# A minibinder along the strand edge of a Methanosarcina acetyltransferase

The binder covers a β-strand edge, the loop preceding it and an adjacent helical face of ribosomal-protein-L7p-serine acetyltransferase from Methanosarcina. It is an 83-residue minibinder whose seventh strand pairs with that edge. All structures and binding effects described here come from computation rather than measurement.

Target sequence: MNGEAVGSIALFIKNDVYCRSAEIAYWLGEPFWGRGIMSEAIKQLCQTAFEQYDIVRIFAEPYAHNFGSRKALEKAGFVLEGIMKKGIYKNGNYFDYCMYALIK

Starting binder: SKLSALIRELDGDLYLYVVEDGEILTPLVLKESSSVEVEKDGDKLIFRYVREKDGKKYEVEEVFVRSSSASSYIRYSIEREIN

Predicted starting complex, target first:
Amino acid sequence: MNGEAVGSIALFIKNDVYCRSAEIAYWLGEPFWGRGIMSEAIKQLCQTAFEQYDIVRIFAEPYAHNFGSRKALEKAGFVLEGIMKKGIYKNGNYFDYCMYALIK
Amino acid sequence: SKLSALIRELDGDLYLYVVEDGEILTPLVLKESSSVEVEKDGDKLIFRYVREKDGKKYEVEEVFVRSSSASSYIRYSIEREIN
């Protein structure tokens, strides 16, 4: 069986003063966008994490222009907490990014 | 960066290939041994193991699920630092 993942989502439980929080990171191959796949995966992982771990906050930090990612988070119940203007510098360019969170 | 996984079963051994941006990061042989728990539950492949990075250990649970909306797998992962 030579299956290949078309997307991935990972949840990283934080430590120290952030030990009740987790960050998610994820991607989905472009041919699979617009089908609700990532939003459902986010929902399922977050539900599992809240049930199995003592956390109350899950957050994500997509680029502000990554509308597909932002839509997937919103469909999964995440709320935009803020936009960090010019918070990313990459290859000579500045980018805004978002803070989205899902609170237990 | 795009992260994906390929799973190949050969002679009772599971080979997990973690791929990022078209490059294989690690070929990981996930044997049914005491150091890696492997469970197959219908459309799910579940791996539980400890990973080391920069002198720290992380407890990892990875689940690979065949998506009804896709022809391949979605990878779910949760990790937590342990002592």

Each step edits the incumbent, the best design so far. Edited positions always belong to the binder.

## Step 1: S4Q and L6H

In the binder's first strand, Ser4 grazes target Glu4, Ala5 and Trp27, while Leu6 rests on target Glu4. For S4Q and L6H, predicted binding is about steady. Gln4 only brushes target Glu4, and His6 target Gly3, suggesting that the leucine contact matters little. Neither edit is kept.

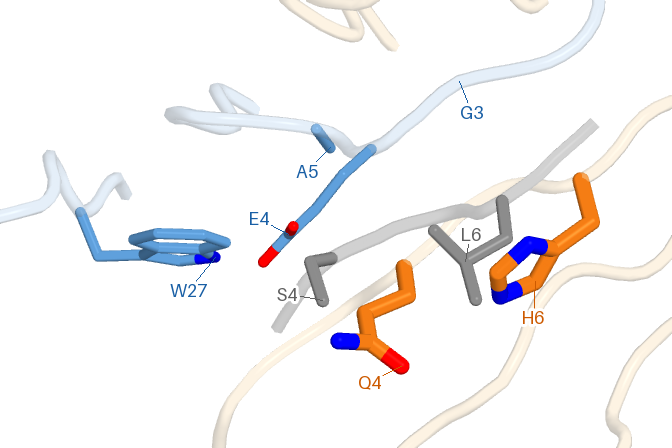
S4Q and L6H near target Gly3, Glu4, Ala5 and Trp27, with old side chains gray, new ones orange and target residues blue. Throughout, dashed lines are the polar contacts of just the one model drawn; the text counts only contacts that most of the models share.

## Step 2: L25V and S72D

Leu25, in the third strand, has no lasting target contact, and loop residue Ser72 skims target Glu4 and Val6. Together, L25V and S72D strengthen predicted binding. Val25 stays clear, while Asp72 settles against target Val6. That closer fit may explain the gain, though neither edit is tested alone. Both enter the incumbent.

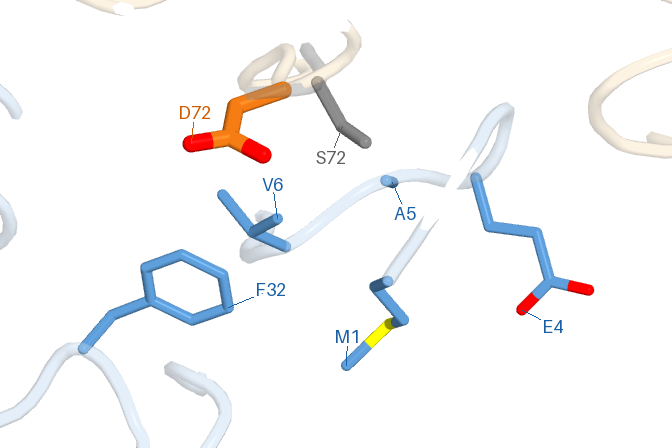
S72D near target Glu4, Ala5, Val6 and Phe32.

## Step 3: Y73R, I74V, I78E and E81Q

On the pairing strand, Tyr73 covers target Gly3 to Ala5 and shares a backbone hydrogen bond with Val6. Ile74 meets target Gly7 and Ile37, Ile78 lies among target Leu11, Leu45, Ala49 and Tyr53, and Glu81 hydrogen-bonds to target Asn15. With these four edits, the binder is predicted to bind far more loosely. No reliable pose emerges, and the incumbent stands. Placing a charge in the hydrophobic surroundings of position 78 is a plausible cause.

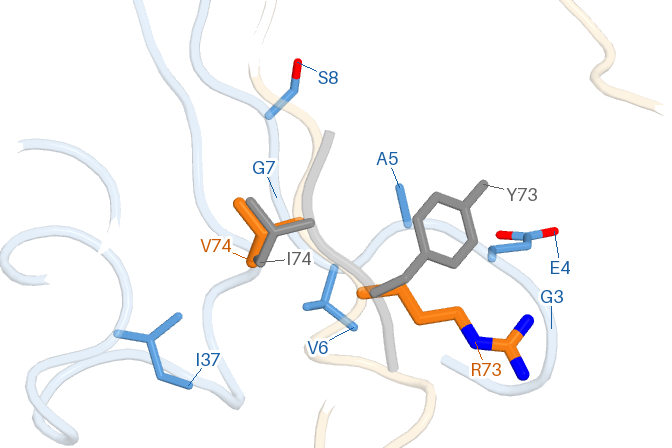
Y73R and I74V, laid onto the incumbent's pose, near target Gly3 to Ser8 and Ile37.

## Step 4: P27K, S67I, Y73H and Y76V

Third-strand Pro27 makes no stable contact, and loop residue Ser67 grazes target Val6. Tyr73 covers the target's opening loop, while Tyr76 lies against target Ile9, Ala41 and Leu45 and hydrogen-bonds to Gln44. For this combination, predicted binding is higher, and all four edits are kept.

In a shifted pose, Ile67 reaches target Val6, Phe32 and Ile37, and Lys27 skims the opening loop. His73 adds a hydrogen bond to the backbone of target Gly3, and Val76 retains target Ile9 and Leu45. Binder Arg75 trades target Ser8 for Ala5. Burial of the new isoleucine may help, although its share cannot be separated.

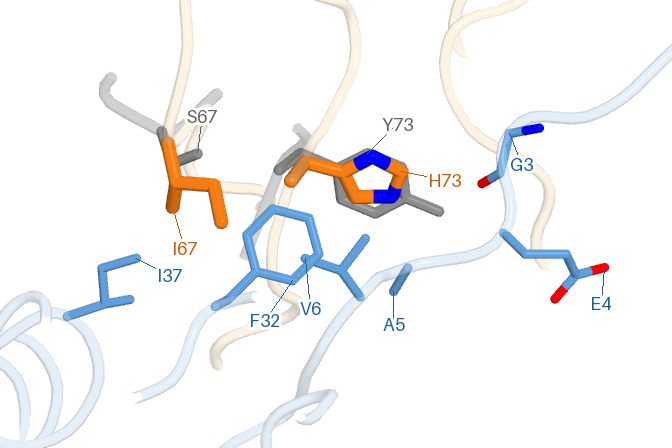
Y73H and S67I near target Gly3 to Val6, Phe32 and Ile37.

## Step 5: T26D

Thr26, in the third strand, hydrogen-bonds to the backbone of target Gly3. T26D is predicted to strengthen binding and is carried forward. Asp26 only brushes target Gly3 to Ala5, but binder Val25 gains a backbone hydrogen bond with target Glu4, while binder Ile78 loses target Ala49. The benefit may lie in how the neighbouring backbone settles.

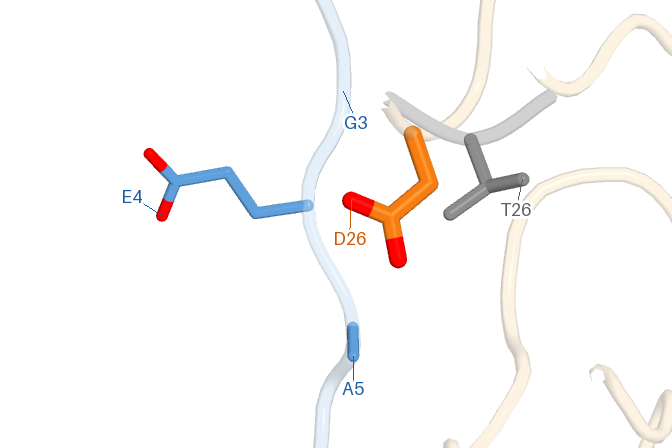
T26D beside target Gly3, Glu4 and Ala5.

## Step 6: S1G and E61L

Neither terminal Ser1 nor sixth-strand Glu61 touches the target consistently. With S1G and E61L, the modelled binder holds far more loosely, and both edits are dropped. Leu61 reaches target Gln52 and Tyr53, but the pose moves, binder Val25 loses its backbone bond, and binder Asp41 approaches target Glu51. Displacement and repulsion between those acids may outweigh the added contacts, which include new hydrogen bonds.

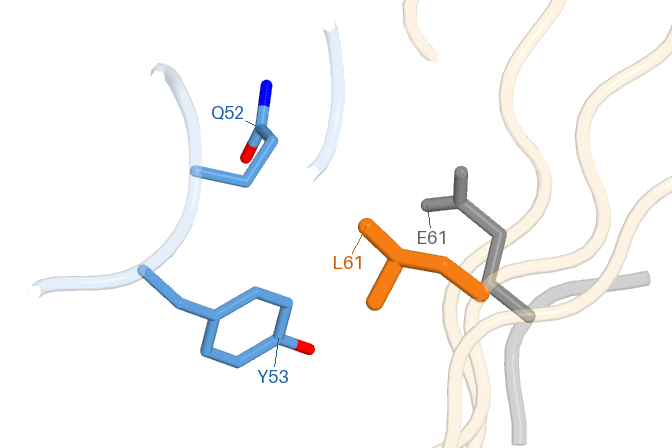
E61L beside target Gln52 and Tyr53.

## Step 7: V63A

Val63, also in the sixth strand, has no persistent target contact. For V63A, computed binding is essentially steady. Ala63 likewise stays off the interface, which probably explains the tolerance. The incumbent keeps valine.

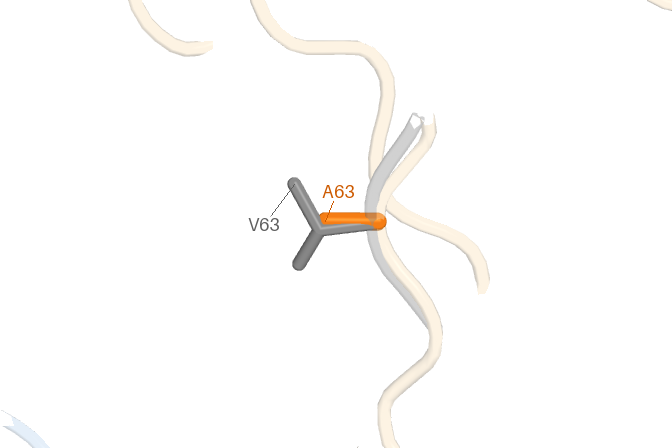
V63A, with no target residue close enough to be drawn.

## Step 8: R75E and V76Y

Arg75 rests on target Ala5 and pairs through its backbone with Gly7 and Ile9; Val76 touches target Ile9 and Leu45. R75E with V76Y greatly weakens predicted binding. The variant has no dependable pose and is set aside. Tyr76 is accommodated in the starting design, so either it no longer suits the altered interface or Glu75 is unfavorable, perhaps because target Glu4 is also acidic.

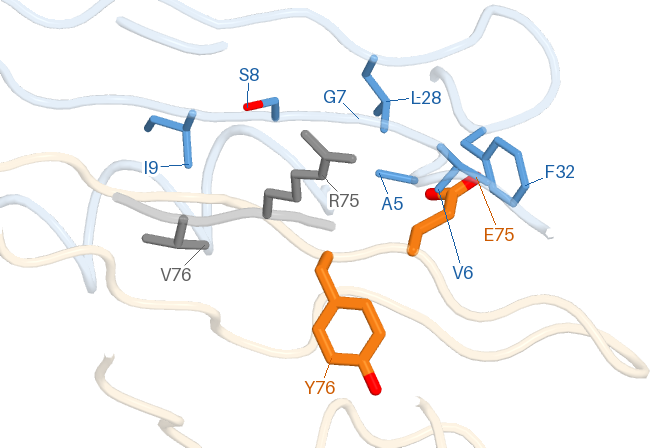
R75E and V76Y, laid onto the incumbent's pose, near target Ala5 to Ile9, Leu28 and Phe32.

## Step 9: D26H and E79Y

Asp26 skims the target's opening loop, while Glu79 lies against target Phe12 and makes backbone bonds with Leu11 and Ile13. With D26H and E79Y, the binder is expected to bind much like the incumbent. His26 hydrogen-bonds to the backbone of target Gly3 and touches Ala5, and Tyr79 adds target Ala10 while preserving the pairing. The extra contacts bring no evident advantage, and neither edit is retained.

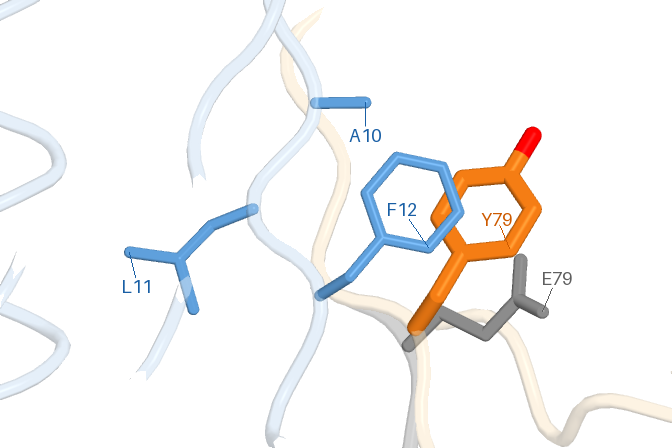
E79Y beside target Ala10, Leu11 and Phe12.

## Step 10: K27R and R75Y

Lys27 now has no lasting contact, and Arg75 still lies over target Ala5. For K27R and R75Y, predicted binding is higher, and both join the incumbent. Arg27 grazes target Gly3, and Tyr75 keeps its predecessor's contacts. Binder Asp26, Ile74 and Ile78 gain packing against target Gly3, Val6 and Ala49, respectively, although the bond from Val25 to target Glu4 goes. Tyrosine suits β-strands and may help seat this one.

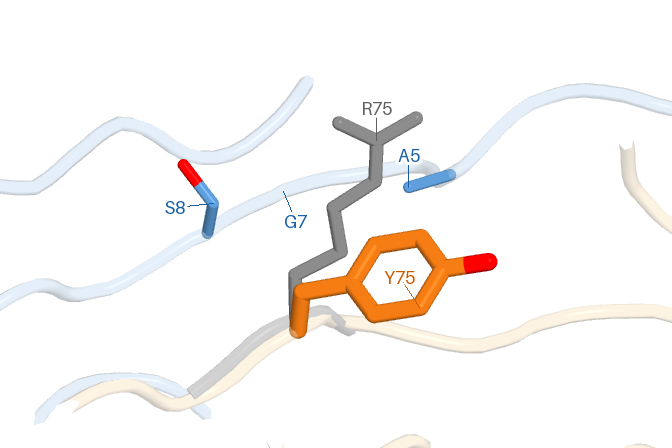
R75Y beside target Ala5, Gly7 and Ser8.

## Step 11: D26G, S68M, V76L and E79P

Asp26 touches target Gly3, loop residue Ser68 grazes target Arg35, Val76 meets target Ile9 and Leu45, and Glu79 pairs with target Leu11 and Ile13. These edits sharply weaken predicted binding, leave no credible pose and are discarded. Pro79 is the likeliest cause, since proline lacks the amide hydrogen needed for strand pairing, but the others may contribute.

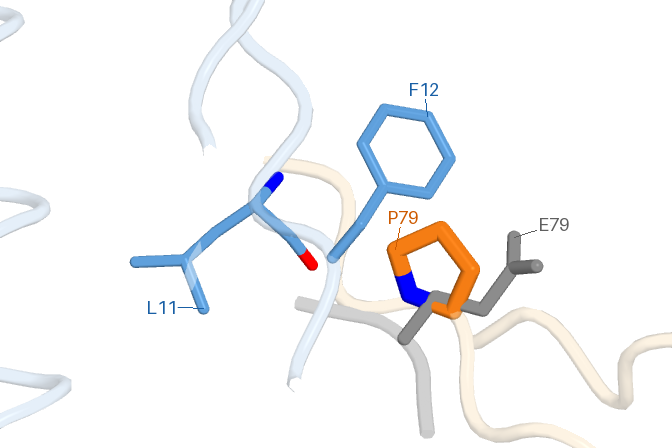
E79P beside target Leu11 and Phe12.

## Step 12: E81Q

Glu81, at the end of the pairing strand, hydrogen-bonds to target Asn15. With E81Q, the binder is predicted to bind about as tightly as the incumbent. Gln81 preserves the bond, suggesting that the charge is dispensable. Glutamate stays.

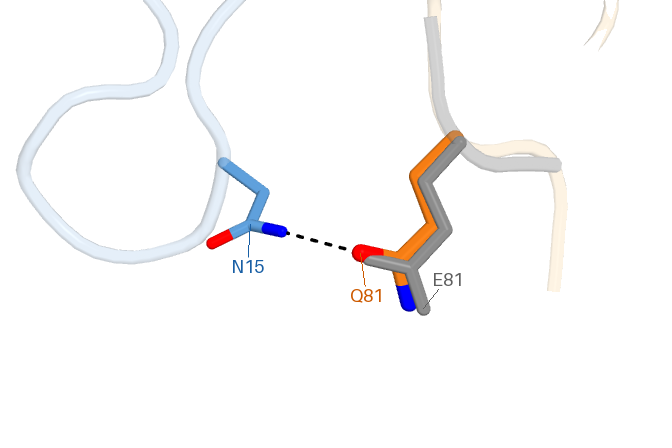
E81Q beside target Asn15.

## Step 13: Y75R and S77T

Tyr75 covers target Ala5, and Ser77 makes backbone bonds with target Ile9 and Leu11. For Y75R and S77T, predicted binding is lower, so the incumbent remains. Pairing survives and Thr77 adds target Ala10, but the packing gained in step 10 disappears. That reversal suggests that Tyr75 supports contacts beyond its own.

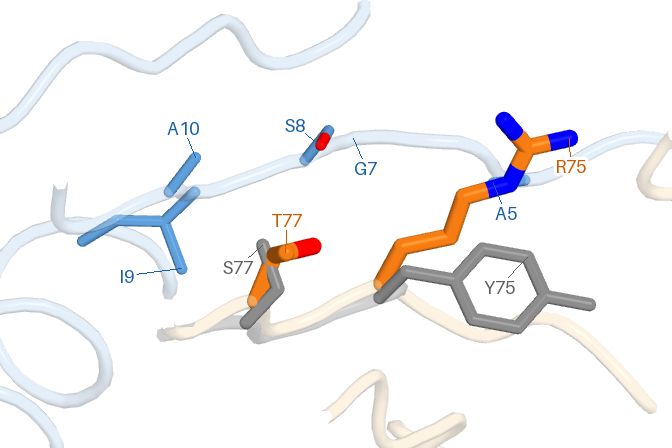
Y75R and S77T near target Ala5 and Gly7 to Ala10.

## Step 14: D26Q, Y75L, V76D and E81Q

Asp26, Tyr75 and Glu81 contact target Gly3, Ala5 and Asn15, respectively, and Val76 faces target Ile9 and Leu45. The four edits greatly weaken computed binding, and none is kept. The pose shifts, binder Ile67 and Ile74 both lose target Val6, and Asp76 sits against valine's former hydrophobic partners. Stripping water from that carboxylate is probably costly, though the edit is not isolated.

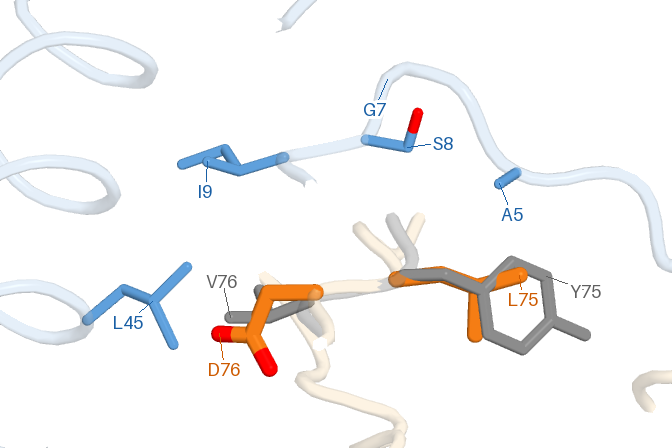
Y75L and V76D near target Ala5, Gly7 to Ile9 and Leu45.

## Step 15: I24R and Y75R

Third-strand Ile24 lightly touches target Met1, and Tyr75 rests on target Ala5. With I24R and Y75R, the binder is predicted to bind far more loosely, and the incumbent stands. Arg24 skims target Asn2 and Gly3, and Arg75 maintains the pairing. However, binder Asp26 loses target Gly3, and binder Ile67 and Ile74 lose target Val6. The larger decline than in step 13 suggests that Arg24 adds a penalty.

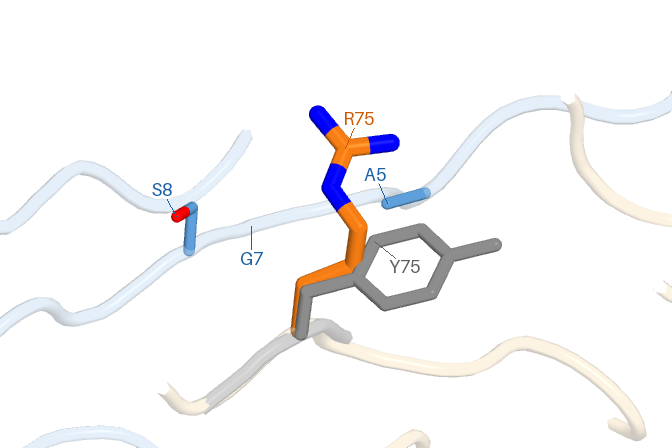
Y75R beside target Ala5, Gly7 and Ser8.

## Step 16: S77T

Ser77 pairs through its backbone with target Ile9 and Leu11. For S77T alone, predicted binding is about steady, and serine stays. Thr77 keeps the pairing and adds target Ala10, while binder Ile78 loses target Ala49. This tolerance points to Y75R as the main cause of the decline in step 13.

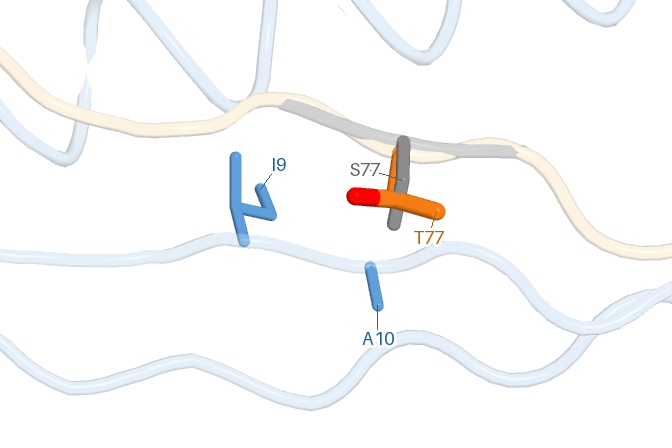
S77T beside target Ile9 and Ala10.

## The resulting design

The best design is the incumbent from step 10, with far stronger predicted binding than the start and a confidently modelled interface. It carries L25V, T26D, P27R, S67I, S72D, Y73H, R75Y and Y76V.

Final binder: SKLSALIRELDGDLYLYVVEDGEIVDRLVLKESSSVEVEKDGDKLIFRYVREKDGKKYEVEEVFVRISSASDHIYVSIEREIN

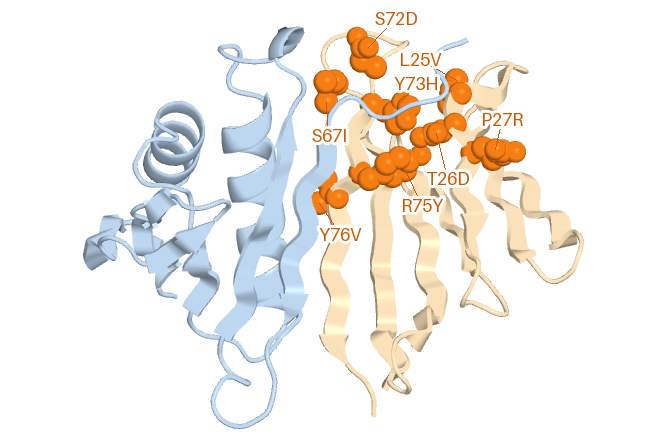
The final complex, with the target pale blue, the binder pale orange and side chains that differ from the start as orange spheres.

## What the target asks of a binder

The predictions favor an unbroken strand in which binder positions 73, 75, 77 and 79 make backbone hydrogen bonds along target Val6 to Ile13. Tyrosine is preferred to arginine at 75, position 77 accepts serine or threonine, and either glutamate or glutamine at 81 can bond to target Asn15.

Beside this pairing, the favored designs match hydrophobic surfaces: Val76 against target Ile9 and Leu45, Ile78 among target Leu11, Leu45, Ala49 and Tyr53, and Ile67 over target Val6, Phe32 and Ile37. Binder Asp72 and His73 cover the target's opening loop, where aspartate is also preferred to threonine at binder position 26.

The predictions disfavor combinations that put acids at binder positions 75, 76 or 78, proline in the pairing strand, arginine at 24 or leucine at 61, although each warning is inferred from grouped edits. Preserving the seating of the strand and its hydrophobic neighbours appears to matter more than adding contacts.